Our target was a Reelin domain-containing protein from Cicadellidae.

Target sequence: MLVRMVMSVMLATLVKTEPPDACETMEPSHGGSPQEGPPPFTFYLHKDTIVSRLSAHFAILGSESQHFTGFMVQARDDASGLPVGQFDTGCLDINTMNCFGGFANTAVHLSSEPKSDAHMRWLPDLDFVGNVTFFATVAQSRKVFWVRHPARKLQVILDVA

Starting minibinder: MSFEEFSRRAIEALQKTFLKEYKAFNEAVKRAKEAAKGDPEEVARIEREAQQMRFKMISGLHDALEELFALLAELGRLLQ

Predicted structure:
């Protein structure tokens, strides 16, 4: 109990106030019902296949009429259903959080200012081979948001000698 | 220094240089939008152009990283 309480407090103080179960559901902490149907954003992925040790560029692209204030992105392994790899915090304007014992495997917005785009760099774990799906939660407001949309798929293949 | 560490540092140097330019660009966009805040059409135009430029900058970074990685991999093979 004490360890769980400390971990919950640390998570709340290190990331926005999302509860730990947001790692599984990718839902915002301050409810309402998610929108039905696909989000009105374009989800970009640089390539559909990369070798291990390379990175992928994933983006959420809005428009003049479709800004967003928040997002959460995970690359989930199709085989396990768990987030894998890590997002690079040193290159782009995002925050990260750690889910299910991983490191930096969830990308979140840095600020809640209206955005027309968000760009992130994802790196597979060393020697990872498999298929991932980039899931995206995107919020325009507390009442208008889309949860865990299967945005893009990526295949990671072995970097052969 | 090992080849692996050299390669990591080379990649990090490119990313760090890019981040400085990317942040400077976004600060310039913020200032331009503030200067135009009384004209919603001009603010929208500035943001539309900024979105296009951010995409070009980041796509260029990924292209450069892929080329750098390929060169480092080839150099590693030659040093074996």
């Amino acid at each position: 109990m004490l360890v769980r309480m400390v971990m919950s407090v640390m998570l709340a103080t290190l990331v926005k106030t999302e509860p730990p179960d947001a790692c599984e559901t990718m839902e915002p902490s301050h409810g309402g019902s998610p929108q039905e149907g696909p989000p009105p954003f374009t989800f970009y992925l640089h390539k559909d296949t990369i070798v291990s040790r390379l990175s992928a560029h994933f983006a959420i692209l809005g428009s003049e009429s479709q800004h967003f204030t928040g997002f959460m992105v995970q690359a989930r392994d199709d085989a396990s259903g768990l987030p894998v790899g890590q997002f690079d915090t040193g290159c782009l304007d995002i925050n990260t959080m750690n889910c299910f014992g991983g490191f930096a495997n969830t990308a979140v917005h840095l600020s809640s200012e209206p955005k027309s785009d968000a760009h992130m760099r994802w790196l597979p774990d060393l020697d990872f081979v498999g298929n991932v799906t980039f899931f995206a939660t995107v919020a325009q407001s507390r009442k208008v948001f889309w949860v865990r949309h299967p945005a893009r798929k990526l295949q990671v293949i072995l970097d052969v000698a | 220094m090992s080849f692996e560490e050299f390669s990591r540092r080379a990649i990090e140097a490119l990313q760090k240089t890019f981040l400085k330019e990317y942040k400077a660009f976004n600060e310039a966009v913020k200032r331009a939008k503030e200067a135009a805040k009384g004209d919603p059409e001009e603010v929208a135009r500035i943001e539309r152009e900024a979105q296009q430029m951010r995409f070009k900058m980041i796509s260029g970074l990924h292209d450069a990283l892929e080329e750098l990685f390929a060169l480092l991999a080839e150099l590693g093979r030659l040093l074996q």

All structures here were modeled, and the effects on binding are estimates that no experiment has tested.

## Mutant 1: L19Q

We began on the binder's first helix with L19Q, and computed binding went up. The leucine had only grazed target G90, C91 and L92. Glutamine hydrogen-bonded to the G90 backbone and rested against C91, while binder Y22 gained contact with L92. The amide probably helped by turning a loose contact into a directional one. L19Q entered the parent sequence.

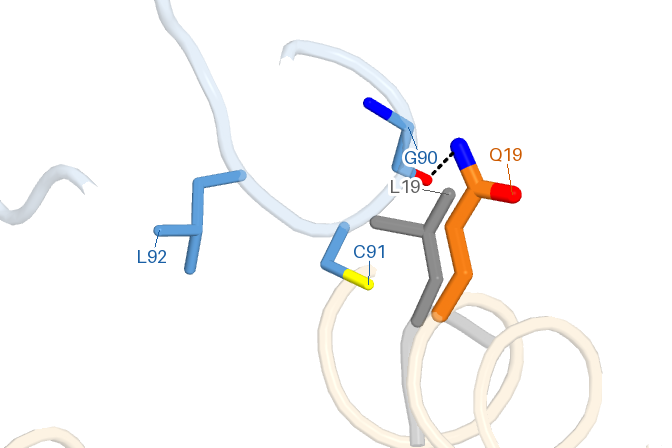
L19Q beside target G90, C91 and L92, with the old side chain gray, the new one orange and target residues blue. In every panel, a dashed line is a polar contact in that particular model; the text follows the consensus of the predictions, so the two can differ.

## Mutant 2: H62N

On the second helix, H62N made predicted affinity far lower. The histidine had hydrogen-bonded to target S55 and lain against S55 and A56. With asparagine, the binder could not be placed reliably, perhaps because the shorter side chain fell short of these partners in this setting. The parent sequence kept histidine.

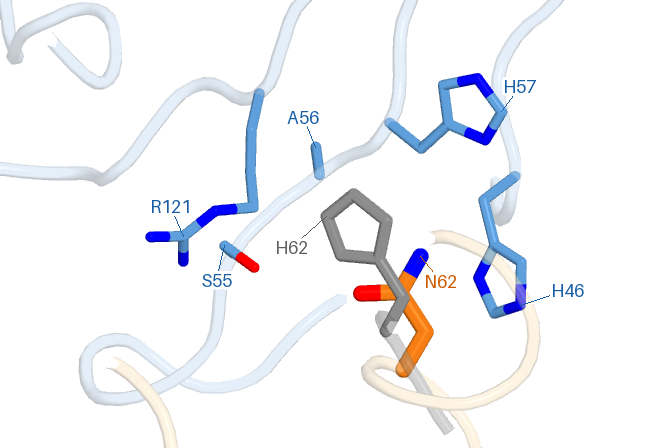
H62N with target H46, S55, A56, H57 and R121.

## Mutant 3: I58F

The I58F mutant, also on the second helix, was predicted to bind much more tightly. Isoleucine had touched target H57, L92 and H119. Phenylalanine kept both histidines and exchanged L92 for C91 and M120, suggesting that a broad, flat ring filled this site better.

Elsewhere on the binder, Q19 gained contact with target L92, Y22 met and hydrogen-bonded to target D93, and L61 lost contact with target C91. I58F was carried forward with L19Q.

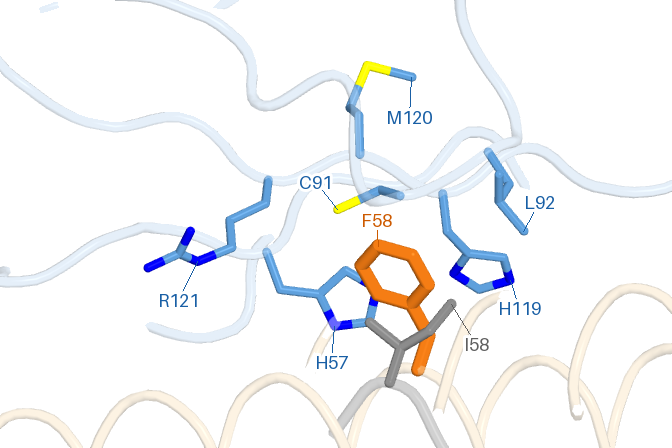
I58F among target H57, C91, L92, H119 and M120.

## Mutant 4: H62K

With H62K, computed binding went down sharply. In the parent sequence, binder H62 now sat against target H46 and H57 and hydrogen-bonded to S55, including its backbone. Lysine gave no dependable model of the complex. Presumably a flexible, charged chain could not reproduce the ring's geometry, and the replacement was dropped.

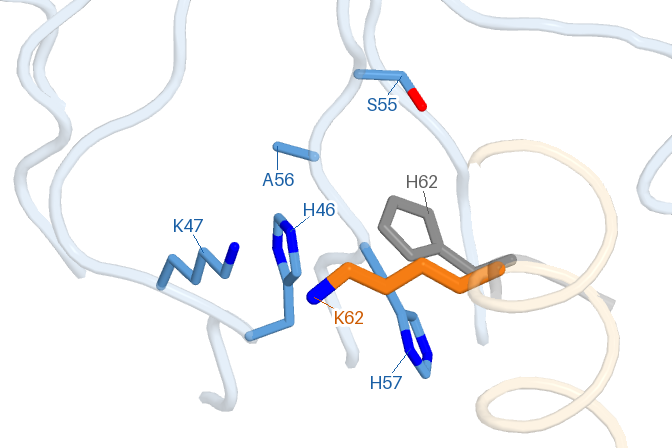
H62K laid onto the parent's pose, near target H46, S55 and H57.

## Mutant 5: E47D

E47D, earlier in the second helix, left predicted affinity essentially unchanged. Glutamate had hydrogen-bonded to H67 in a target loop, which the shorter aspartate scarcely reached. That bond apparently contributed little. The parent sequence retained E47.

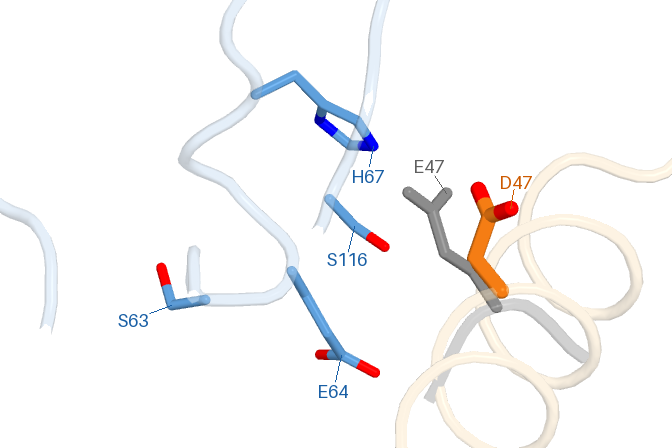
E47D with target S63, E64, H67 and S116.

## Mutant 6: R54E

Next came R54E, a second-helix charge reversal that was computed to be highly unfavorable. Arginine had formed a salt bridge with target D117 and a hydrogen bond with S116. The mutant had no well-defined binding arrangement, plausibly because its acidic side chain would repel D117. Arginine stayed.

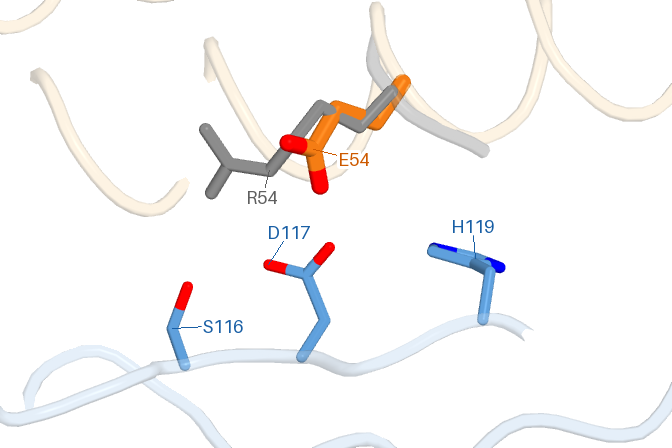
R54E laid onto the parent's pose, beside target S116, D117 and H119.

## Mutant 7: F58L

F58L was expected to reduce affinity greatly. The binder's ring had nestled against target H57, C91, H119 and M120, whereas leucine left the complex too uncertain to interpret. Since leucine is also hydrophobic, we can infer that size or aromatic shape mattered. F58 remained.

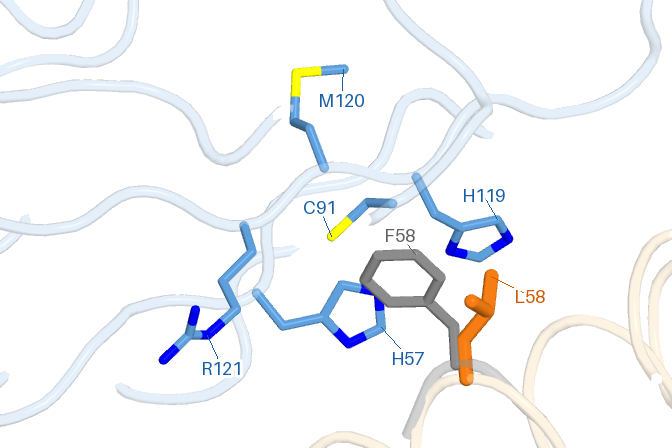
F58L laid onto the parent's pose, among target H57, C91, H119 and M120.

## Mutant 8: S59D

One residue along, S59D gave a much lower predicted affinity. Serine had only brushed target H57, and aspartate yielded no trustworthy placement, so the contacts did not explain the loss. One possibility is the cost of partly burying a charge. The replacement was not kept.

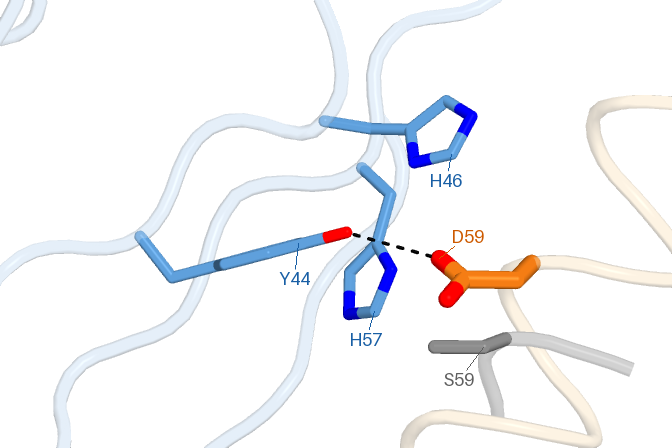
S59D with target Y44, H46 and H57.

## Mutant 9: R48Y

The second-helix mutant R48Y was predicted to bind far more weakly. Arginine had lain along target loop residue E64 and formed a salt bridge with it. Neutral tyrosine cannot supply that pairing, which may be why no convincing complex emerged. The parent sequence was unchanged.

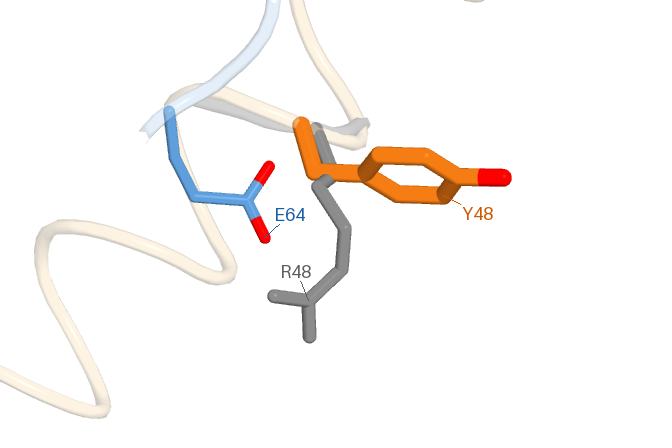
R48Y laid onto the parent's pose, next to target E64.

## Mutant 10: R54Y

Back at binder position 54, R54Y sent computed binding steeply down. Tyrosine leaned on target H119 but gave up arginine's bonds to S116 and D117. On the first helix, Q15 lost its hydrogen bond to target D88, and Q19 lost both its bond to target G90 and its contact with L92.

There were gains too: binder F55 touched target H57, and binder E66 paired with target K47. These evidently did not compensate, and arginine was retained. Together with R54E, this suggested a need for positive charge opposite D117.

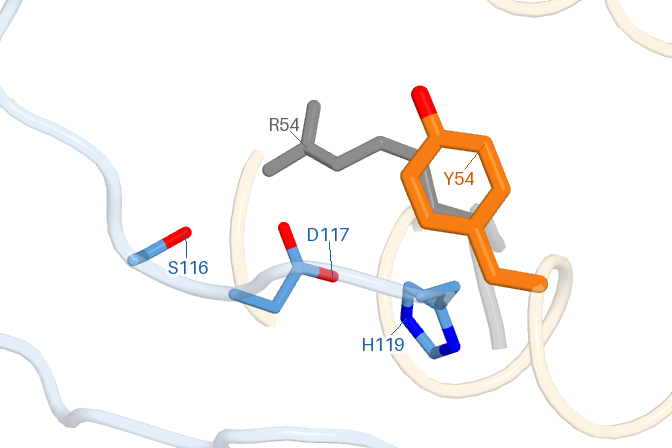
R54Y beside target S116, D117 and H119.

## Mutant 11: F58M

The F58M replacement was computed to be strongly unfavorable. Methionine held on to target H119 but lost H57, C91 and M120. Meanwhile, binder E47 switched its hydrogen bond from target H67 to S116, coming close to the like-charged D117. As with leucine, a nonaromatic chain seemed a poor substitute for the ring, so phenylalanine stayed.

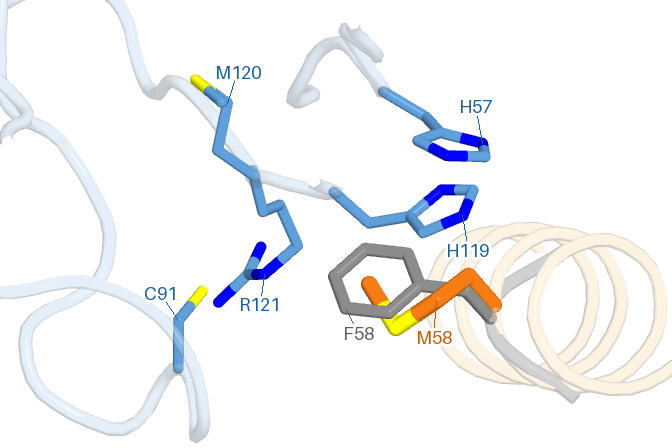
F58M among target H57, C91, H119 and M120.

## Mutant 12: F69L

Farther along the second helix, F69L made no appreciable difference to computed binding. Phenylalanine had rested on target R53, and leucine settled against neighboring L54. This loop appeared to accept either hydrophobic side chain, in contrast to the site facing binder position 58. The parent sequence kept F69.

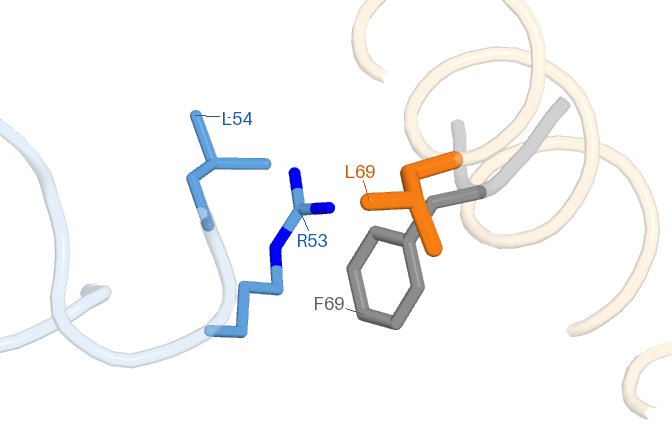
F69L next to target R53 and L54.

## Mutant 13: Q19I

Predicted affinity was far lower for Q19I. Glutamine had contacted target G90 and L92 and hydrogen-bonded to the G90 backbone. Isoleucine's side chain cannot make that bond, and the binder found no reliable position. This agreed with the earlier advantage of glutamine over leucine, again pointing to the amide. Q19 was retained.

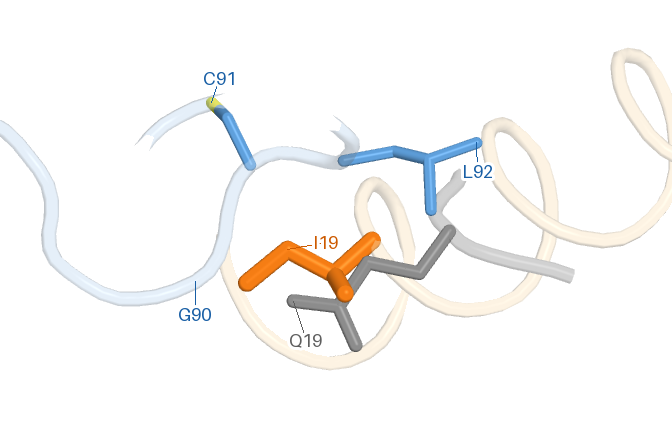
Q19I laid onto the parent's pose, beside target G90, C91 and L92.

## Mutant 14: H62N

H62N then came up again, and the mutant was predicted to bind more tightly. Asparagine preserved histidine's contacts with target H46 and H57, but hydrogen-bonded to H57 and R121 in place of S55. Binder K23 gained contact with target L92, binder E66 traded contact with target L54 for a salt bridge to K47, and binder A44 lost touch with target E64.

Why did this differ from mutant 2? The two parent sequences differed only by I58F, so the ring may have seated the helix where asparagine could reach new partners. H62N joined the parent sequence.

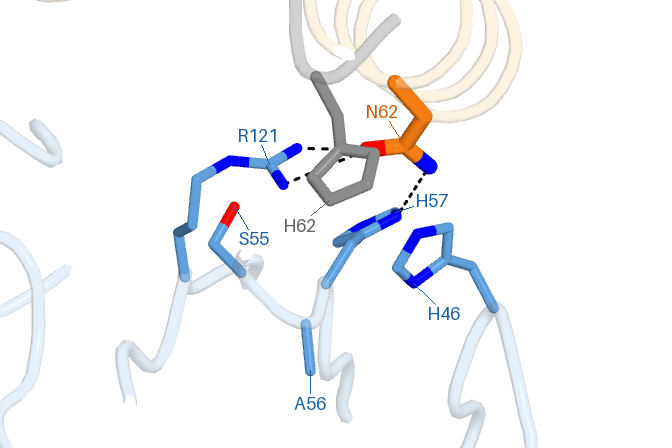
H62N with target H46, S55, A56, H57 and R121.

## Mutant 15: N62D

With N62D, predicted affinity held about level. Aspartate kept the contacts with target H46 and H57 and the hydrogen bond to H57, while the hydrogen bond to R121 became a salt bridge. The added attraction may have been offset by the cost of stripping water from a charge. Asparagine remained.

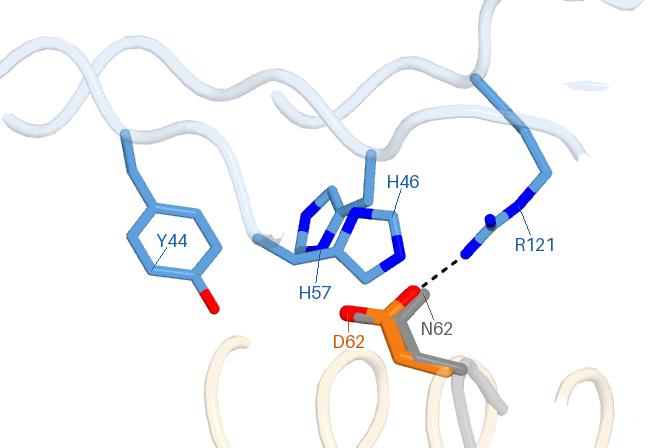
N62D with target Y44, H46, H57 and R121.

## What the predictions favored

The best design carried L19Q, I58F and H62N. It had a confidently modeled interface and was predicted to bind far more tightly than the starting minibinder.

Final sequence: MSFEEFSRRAIEALQKTFQKEYKAFNEAVKRAKEAAKGDPEEVARIEREAQQMRFKMFSGLNDALEELFALLAELGRLLQ

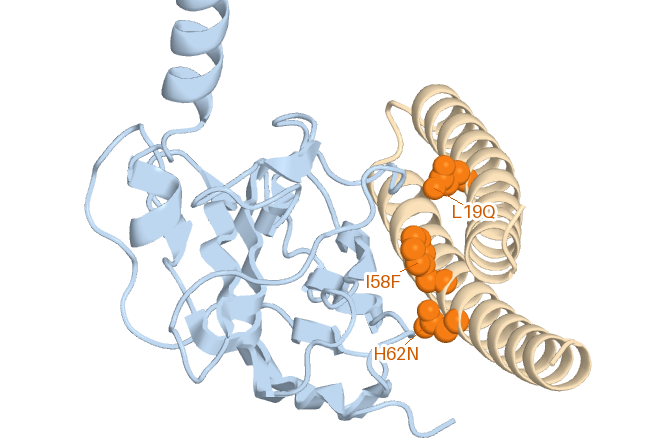
The final complex, with the target pale blue, the binder pale orange and side chains that differ from the start as orange spheres.

So what did this target want from a binder? The predictions favored phenylalanine at binder position 58, against target H57 and H119, and glutamine at 19, reaching the target's G90 backbone. They favored arginines at 48 and 54, opposite the target's acidic E64 and D117. At 62, they preferred a short polar side chain, asparagine or aspartate, facing target H57 and R121, although asparagine's advantage appeared only with F58 present.

Binder Y22, K23, Q51, F55, L65 and E66 also lined the modeled interface, but were never varied. Positions 47 and 69 tolerated the conservative replacements tried.

The predictions argued against nonaromatic side chains at 58, aliphatic ones at 19, giving up either arginine, lysine at 62 and aspartate at 59.